# A helical minibinder against a DUF4286 protein

Our starting design was an 84-residue minibinder that laid its first helix across the target, a DUF4286 domain-containing protein from Xanthomonadales. Every structure and outcome here came from a prediction model, and nothing was measured in the laboratory.

Target: MEAIYEVSLEIDLALRDEYRPWLEEHVRQMLALPGFLGAEIHELSEPPPPPGRWRYCVPYRLRDRAALDAYLSEHAARMRADGVARFGDRFSASRRILQLVARY

Starting design: AEELLRARRAFRAQIRQAQQQVEDFYTVQRHKIEQTLGGRRAERALRALEALYRRLMNELRGLLEAFNRLIDRLLARVERRGGR

Predicted structure:
């Protein structure tokens, strides 16, 4: 059953122009990993981001939960390292895991 | 002073990365336990996992707090010299 690895990102608004191209390349690199089927980059529309902040949401589609768990065990730390080094504490991320139970 | 602020940002980022790695480990191990064990055996394993998770996260938080206190003391010394 397909899994969604949903990454919610909040950044300093001043970083928006620098962060967006980096995020796009990062997503492409993620999609080259085993088990990733696709992804989307969304800007948060409602509720609006707090003053001075900007928010993205990136749902990654994974073939199944086992593929997501393998990513978390084998790749996640490495894939985060560049963003952490480059942007430090000027961004934050939160993550959710969703399992498909039905499609209409 | 700029060097101290840069060091604080870098260390904070490293701690957050370590916390995320602990979170990932917890996420994977919790699912594995739920898939492979049942009943009281699963309950005991999950309690042990949660205790380990809390301990590691508390230790990382404590390390960050200690480092922040050191940086604050050093910044105060720099400002006292600069204010003289």
């Amino acid at each position: 059953m397909e899994a969604i690895y949903e990454v919610s990102l909040e950044i300093d608004l001043a970083l928006r122009d620098e962060y967006r191209p980096w995020l796009e390349e990062h997503v492409r690199q993620m999609l080259a990993l085993p088990g990733f089927l696709g992804a989307e980059i969304h800007e948060l529309s409602e509720p609006p981001p707090p003053p001075g902040r900007w928010r993205y949401c990136v749902p990654y589609r994974l073939r199944d939960r086992a593929a997501l768990d393998a990513y978390l065990s084998e790749h996640a730390a490495r894939m985060r390292a560049d963003g952490v080094a480059r942007f430090g504490d000027r961004f934050s991320a939160s993550r959710r895991i969703l399992q498909l139970v039905a499609r209409y | 002073a700029e060097e101290l602020l840069r060091a604080r940002r870098a260390f904070r980022a490293q701690i957050r990365q370590a916390q995320q790695q602990v979170e990932d480990f917890y996420t994977v191990q919790r699912h594995k336990i739920e898939q492979t064990l049942g009943g009281r055996r699963a309950e005991r394993a999950l309690r042990a996992l949660e205790a380990l998770y809390r301990r590691l996260m508390n230790e990382l938080r404590g390390l960050l707090e200690a480092f922040n206190r050191l940086i604050d003391r050093l910044l105060a010394r720099v400002e006292r010299r600069g204010g003289r």

Let's walk along that helix. At one end, the binder's Arg9, Arg12, Ala13 and Arg16 gathered around a target loop carrying Gly88 and Asp89. In the middle, its Gln17 and Gln21 met the target's Ala77, Gln20 reached Arg80 and Arg95, and Asp24 touched Leu72 and formed a salt bridge with Arg80. At the far end, the binder's Val28 rested on Asp69 and Leu72, and His31 met Arg65 and Asp69.

Each candidate was made from the working design, the best one up to that point, and compared with it.

## R9K/V28Q

R9K/V28Q was a much poorer predicted binder. The binder's Arg9 had leaned on the target's Asp89, and Val28 on Asp69 and Leu72. Lysine kept the charge, while glutamine put a polar group beside a leucine. The model could not place this candidate reliably, so we had no new contacts to explain the result.

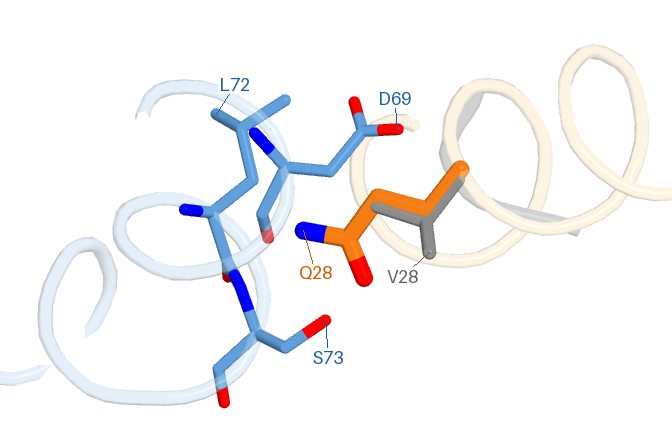
V28Q overlaid on the earlier pose, with the old side chain gray, the new one orange, and target residues Asp69, Leu72 and Ser73 blue. Here and below, any dashes link polar atoms that lie close in one sampled model; the text counts only contacts that most of the models share.

## A13L/D24E

With A13L/D24E, the modelled interaction got far weaker, and the pose became uncertain. Leucine added bulk beside the target's Gly88. Glutamate kept the charge that had paired Asp24 with the target's Arg80, but its extra carbon may have spoiled the fit.

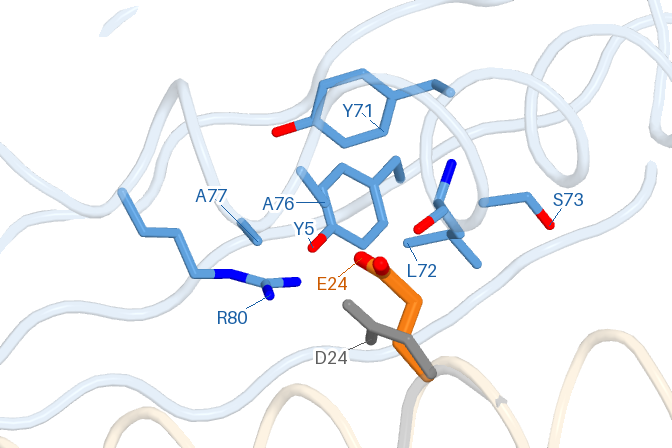
D24E overlaid on the earlier pose, near the target's Leu72, Ala76 and Arg80.

## A13L/Q20D/L63Q

A13L/Q20D/L63Q ranked higher. Where alanine had touched only the target's Gly88, Leu13 also reached Val84 and Asp89. Asp20 turned glutamine's hydrogen bond to Arg95 into a salt bridge and gained a backbone hydrogen bond with Arg80. Position 63, on the binder's second helix, had no lasting target contact before or after.

Meanwhile, the binder's Gln17 traded its hydrogen bond to Ala77 for contact with Val84, and His31 lost its hydrogen bond to Asp69. Fuller packing and charge pairing plausibly helped, though we could not divide the credit. All three substitutions entered the working design. Notice that A13L was also in the previous candidate, which cast suspicion on D24E.

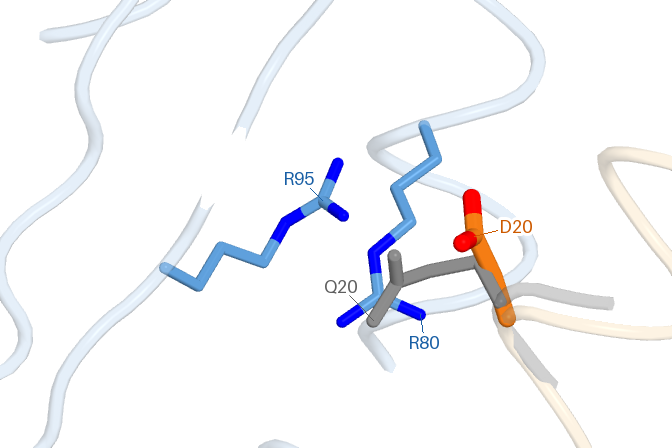
Q20D beside the target's Arg80 and Arg95.

## R9M/V28H

R9M/V28H brought a large predicted loss. In the working design, Arg9 formed a salt bridge with the target's Asp89, which methionine could not supply. Histidine put a larger, polar ring where valine had met Leu72. With no dependable pose, either remained a possible cause.

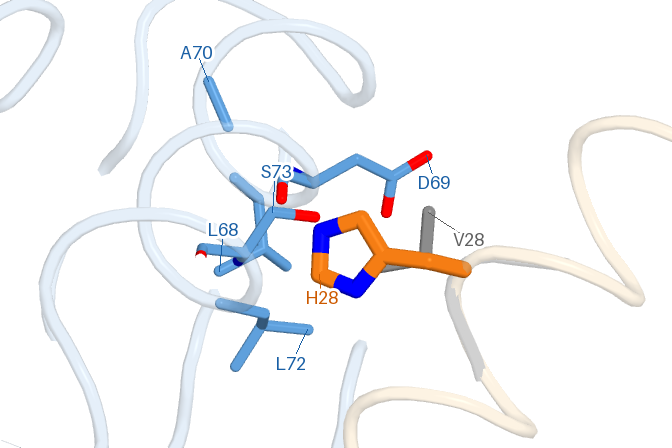
V28H overlaid on the earlier pose, near the target's Asp69, Leu72 and Ser73.

## R9Q/Q17L/D24E

The R9Q/Q17L/D24E candidate was far less likely to bind, by the model, and had no clear placement. Leucine seemed a reasonable neighbour for the target's Val84. But glutamine removed the charge facing Asp89, and glutamate again lengthened the acid facing Arg80, so both salt bridges may have suffered.

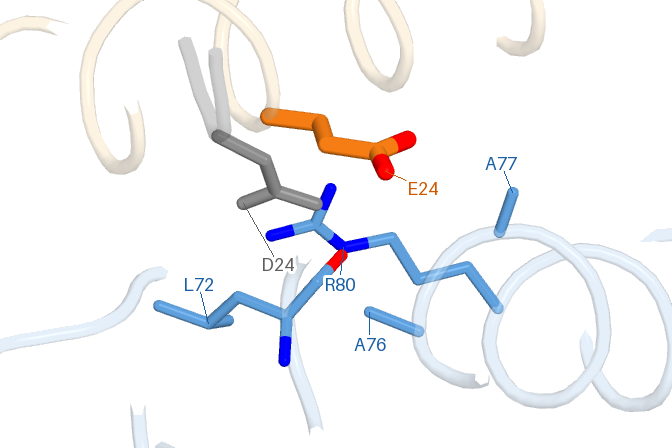
D24E with the target's Leu72, Ala76, Ala77 and Arg80.

## R9N/V28S/H31Y

R9N/V28S/H31Y ranked far lower. Asparagine gave up the charge opposite the target's Asp89, serine offered Leu72 less nonpolar surface than valine, and tyrosine enlarged the ring that had rested on Arg65. Both ends of the interface changed together, and the pose was too uncertain to tell which mattered.

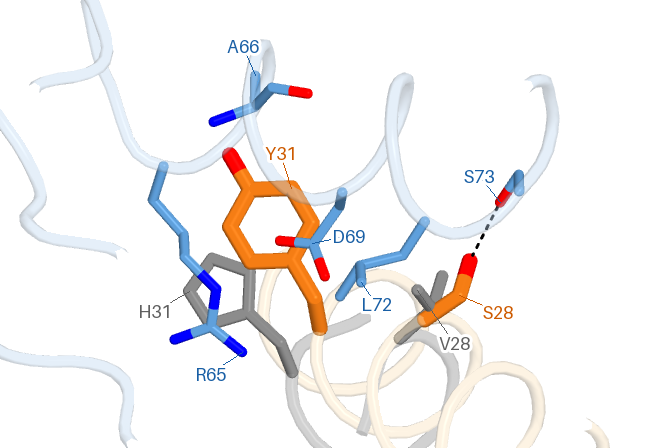
H31Y and V28S near the target's Arg65, Asp69 and Leu72.

## L13H/D24F

For L13H/D24F, the predicted loss was again large, with no trustworthy arrangement to inspect. Histidine was more polar than the leucine that had covered the target's Val84 and Gly88. Phenylalanine could in principle have packed against Leu72, but had no charge to offer Arg80.

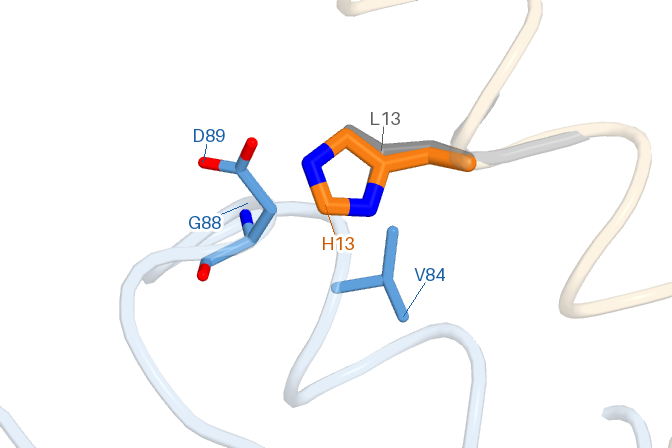
L13H overlaid on the earlier pose, beside the target's Val84, Gly88 and Asp89.

## R9L/R16M/V28A

R9L/R16M/V28A made a far poorer predicted binder, one the model could not seat with confidence. The binder's Arg16 had only grazed Phe91 and Ser92 in the working design. The more obvious costs were the charge facing the target's Asp89 and the bulk against Leu72, though that was only an inference.

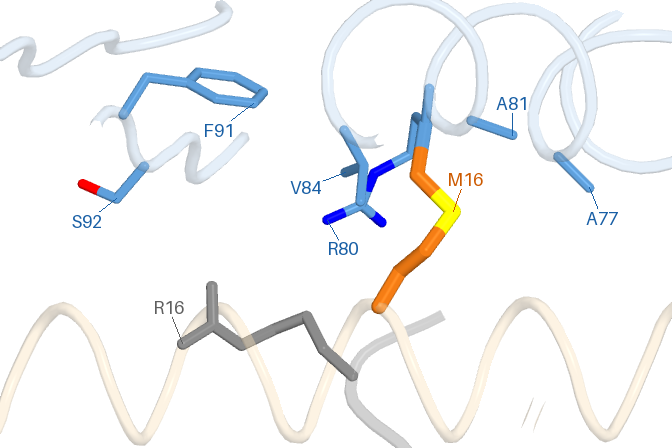
R16M near the target's Val84, Phe91 and Ser92.

## R16I/Q17I/D20E

R16I/Q17I/D20E weakened the modelled interaction. Here we did have a pose. Ile16 lost arginine's faint touch on the target's Phe91 and Ser92, Ile17 still met Val84, and Glu20 kept aspartate's contacts with Arg80 and Arg95. So little changed that the contacts did not explain the loss. One possibility was that isoleucine, branched close to the backbone, suited the helix less well.

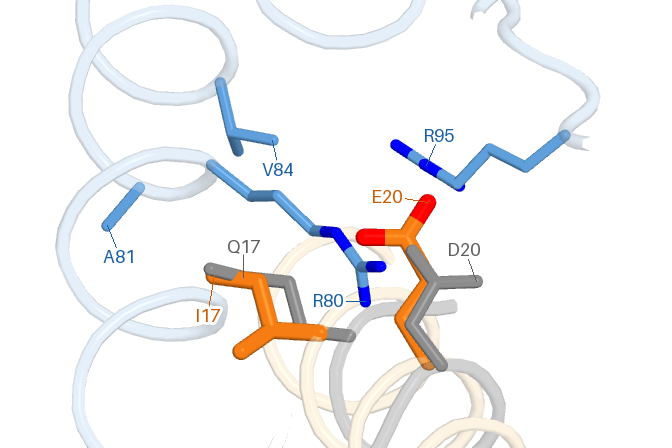
D20E and Q17I with the target's Arg80, Ala81, Val84 and Arg95.

## Q17A/D24L

By the model, Q17A/D24L was much less likely to bind. Alanine shortened the side chain that had reached the target's Val84, and leucine removed the acid paired with Arg80. No reliable pose emerged, but a nonpolar partner for Leu72 was apparently not enough to compensate.

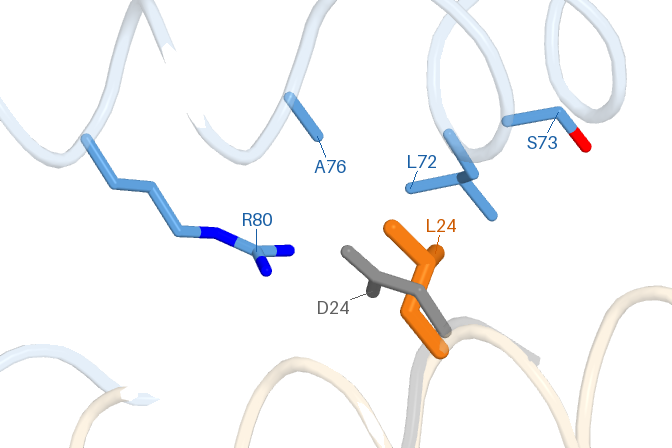
D24L overlaid on the earlier pose, near the target's Leu72 and Arg80.

## Q17M/D20Q

Q17M/D20Q ranked about level with the working design, which stayed in place. Met17 kept the contact with the target's Val84 and added Ala81. Gln20 still lay against Arg80, but lost the backbone hydrogen bond and held Arg95 by a hydrogen bond instead of a salt bridge. Better packing may have offset poorer charge pairing, or neither change mattered much.

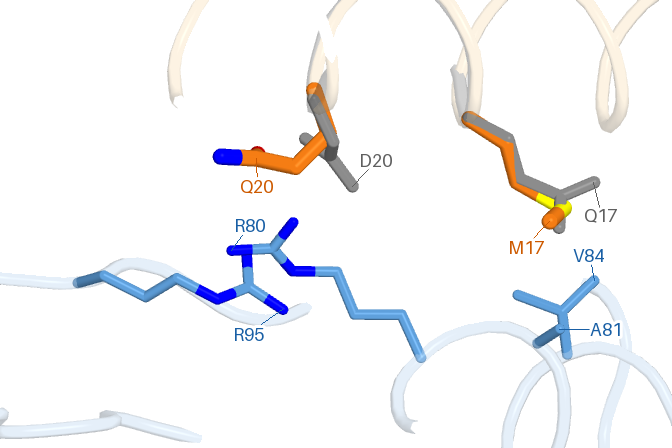
D20Q and Q17M beside the target's Arg80, Ala81, Val84 and Arg95.

## R16N/Q21L/H31W

A large predicted loss followed R16N/Q21L/H31W. Asparagine shortened the side chain near the target's Phe91, leucine replaced the glutamine on Ala77, and tryptophan put a much bigger ring by Arg65. Crowding was conceivable, but the placement was too doubtful to identify a cause.

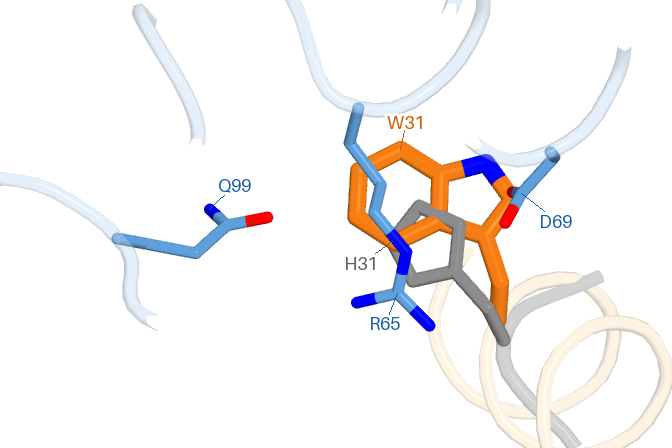
H31W near the target's Arg65, Asp69 and Gln99.

## L13F/D24N

L13F/D24N left the modelled interaction much weaker and the pose unresolved. Asparagine has nearly the shape of aspartate without its charge, which suggested that the salt bridge to the target's Arg80 mattered. However, phenylalanine might also have been too bulky for leucine's place by Val84 and Gly88.

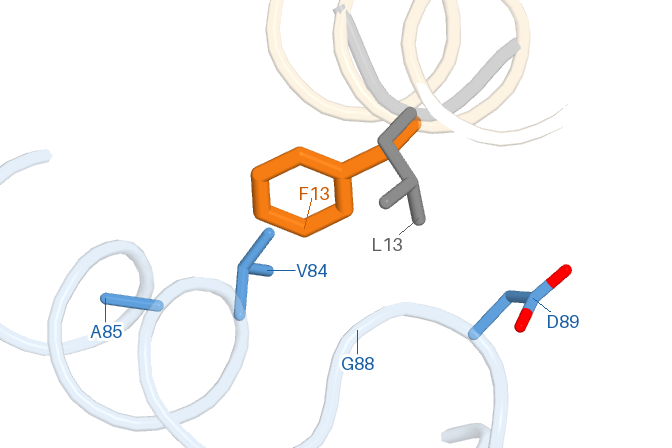
L13F overlaid on the earlier pose, beside the target's Val84, Gly88 and Asp89.

## R12H/D24R/V28I

R12H/D24R/V28I fell far lower in the ranking and yielded no convincing pose. Mostly neutral histidine replaced an arginine paired with the target's Asp89, while Arg24 brought positive charge to the site facing Arg80. Either looked more disruptive than adding one carbon to the valine on Leu72.

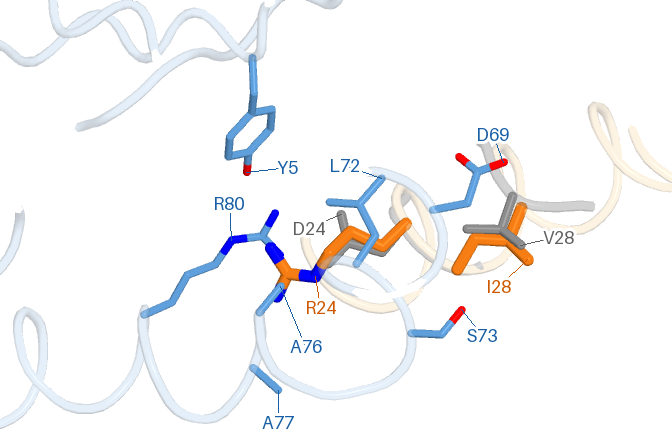
D24R and V28I overlaid on the earlier pose, near the target's Asp69, Leu72 and Arg80.

## R9E/V28I

R9E/V28I was a poorer predicted binder. Glu9 put a negative charge close to the target's Asp89, where arginine had made a salt bridge. Ile28 kept valine's contacts and added Ser73. The binder's Arg12 gained packing on Asp89, but Asp20 lost its backbone hydrogen bond with Arg80, and Thr27 came away from Leu72.

Repulsion was a plausible cause. Still, this charge reversal fared less badly than the earlier candidates altered at position 9, suggesting that their other substitutions contributed to those larger losses.

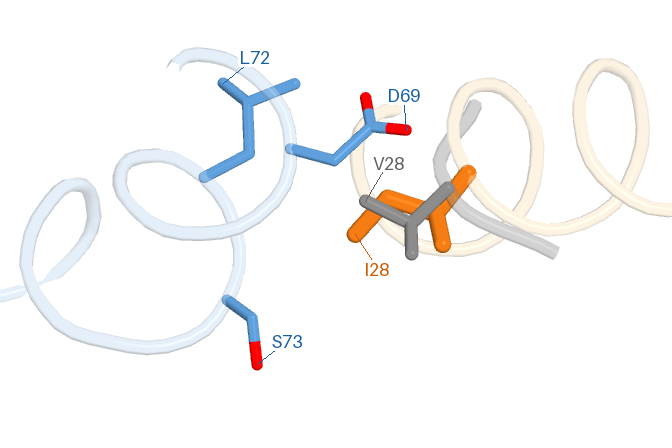
V28I with the target's Asp69, Leu72 and Ser73.

## Q17L/Q19K

Q17L/Q19K gave a predicted gain. Glutamine had touched the target's Val84, whereas Leu17 lay against Arg80, Ala81 and Val84 together. Position 19 made no persistent target contact in either form, and the binder's Arg9 lost its packing on Asp89 while keeping the salt bridge.

Leucine filling a largely nonpolar patch was the likelier explanation, although lysine could have helped indirectly. The earlier loss involving Q17L now looked more attributable to R9Q or D24E. Both new substitutions joined the working design.

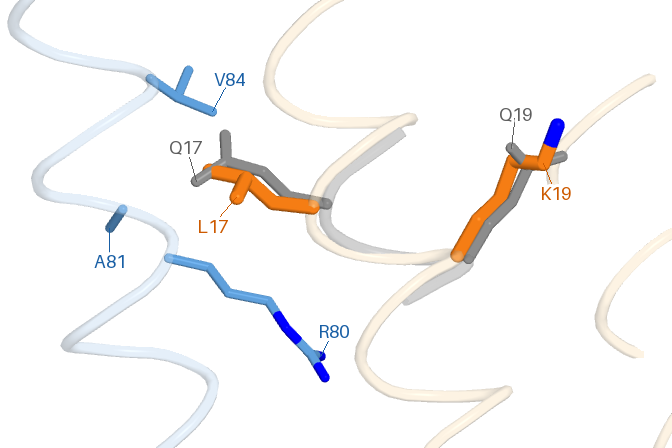
Q17L and Q19K, with the target's Arg80, Ala81 and Val84.

## L13N/D24I

L13N/D24I was far less likely to bind, according to the model. Asn13 still touched the target's Val84 and Gly88 but no longer Asp89. Ile24 lay against Leu72 and Arg80, without the salt bridge. The binder's Arg16 gained packing on Phe91, but Asp20 lost its backbone hydrogen bond with Arg80, Gln21 left Ala77, and Thr27 left Leu72. This suggested that the helix had loosened well beyond the substituted sites.

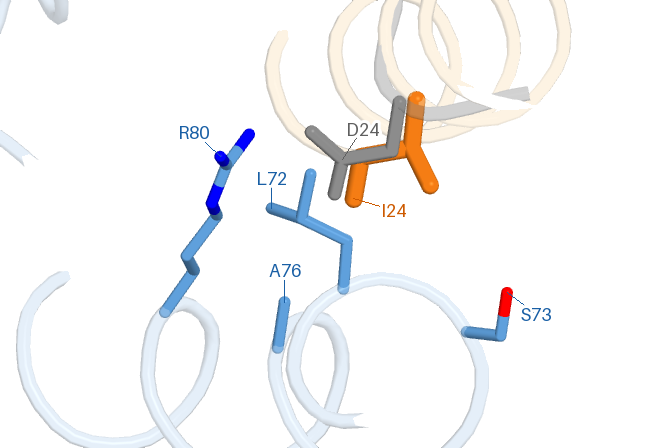
D24I beside the target's Leu72, Ser73, Ala76 and Arg80.

## What this target wants from a binder

The best design overall carried A13L/Q17L/Q19K/Q20D/L63Q. It ranked higher than the start, and its predicted interface was confident.

Final design: AEELLRARRAFRLQIRLAKDQVEDFYTVQRHKIEQTLGGRRAERALRALEALYRRLMNELRGQLEAFNRLIDRLLARVERRGGR

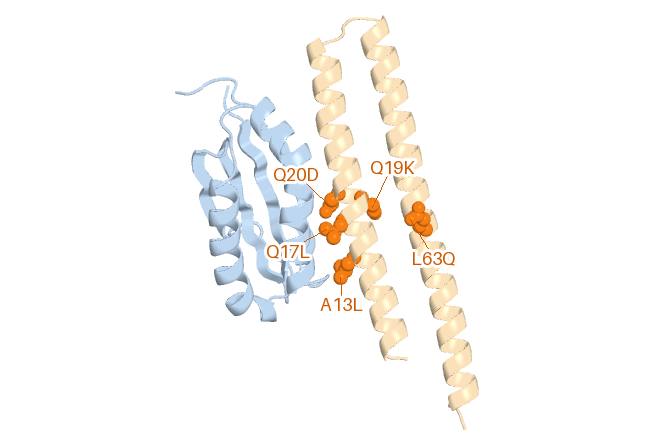
The final complex, with the target pale blue, the binder pale orange, and side chains that differ from the start as orange spheres.

So what should we take away? The predictions favored a helix that matched the target's charges and covered the nonpolar surface between them. At one end, that meant arginines at binder positions 9 and 12 for the target's Asp89, with Arg16 hydrogen bonding to the backbone of Phe91. Next came leucines at 13 and 17, around the target's Val84.

In the middle, the predictions favored short acids at binder positions 20 and 24, facing Arg95 and Arg80. Position 20 tolerated glutamine alongside Met17. Position 24 looked stricter: every candidate that replaced its aspartate, even with glutamate, suffered a large predicted loss. The binder's Gln21 on Ala77, Thr27 and Val28 on Leu72, and His31 on Arg65 completed the interface.

The predictions argued against giving up Asp24, placing like charges opposite the target's Asp89 or Arg80, making position 28 polar or smaller, and putting larger rings at 31. Because every candidate combined substitutions, each of these preferences remained an inference about the model's behaviour.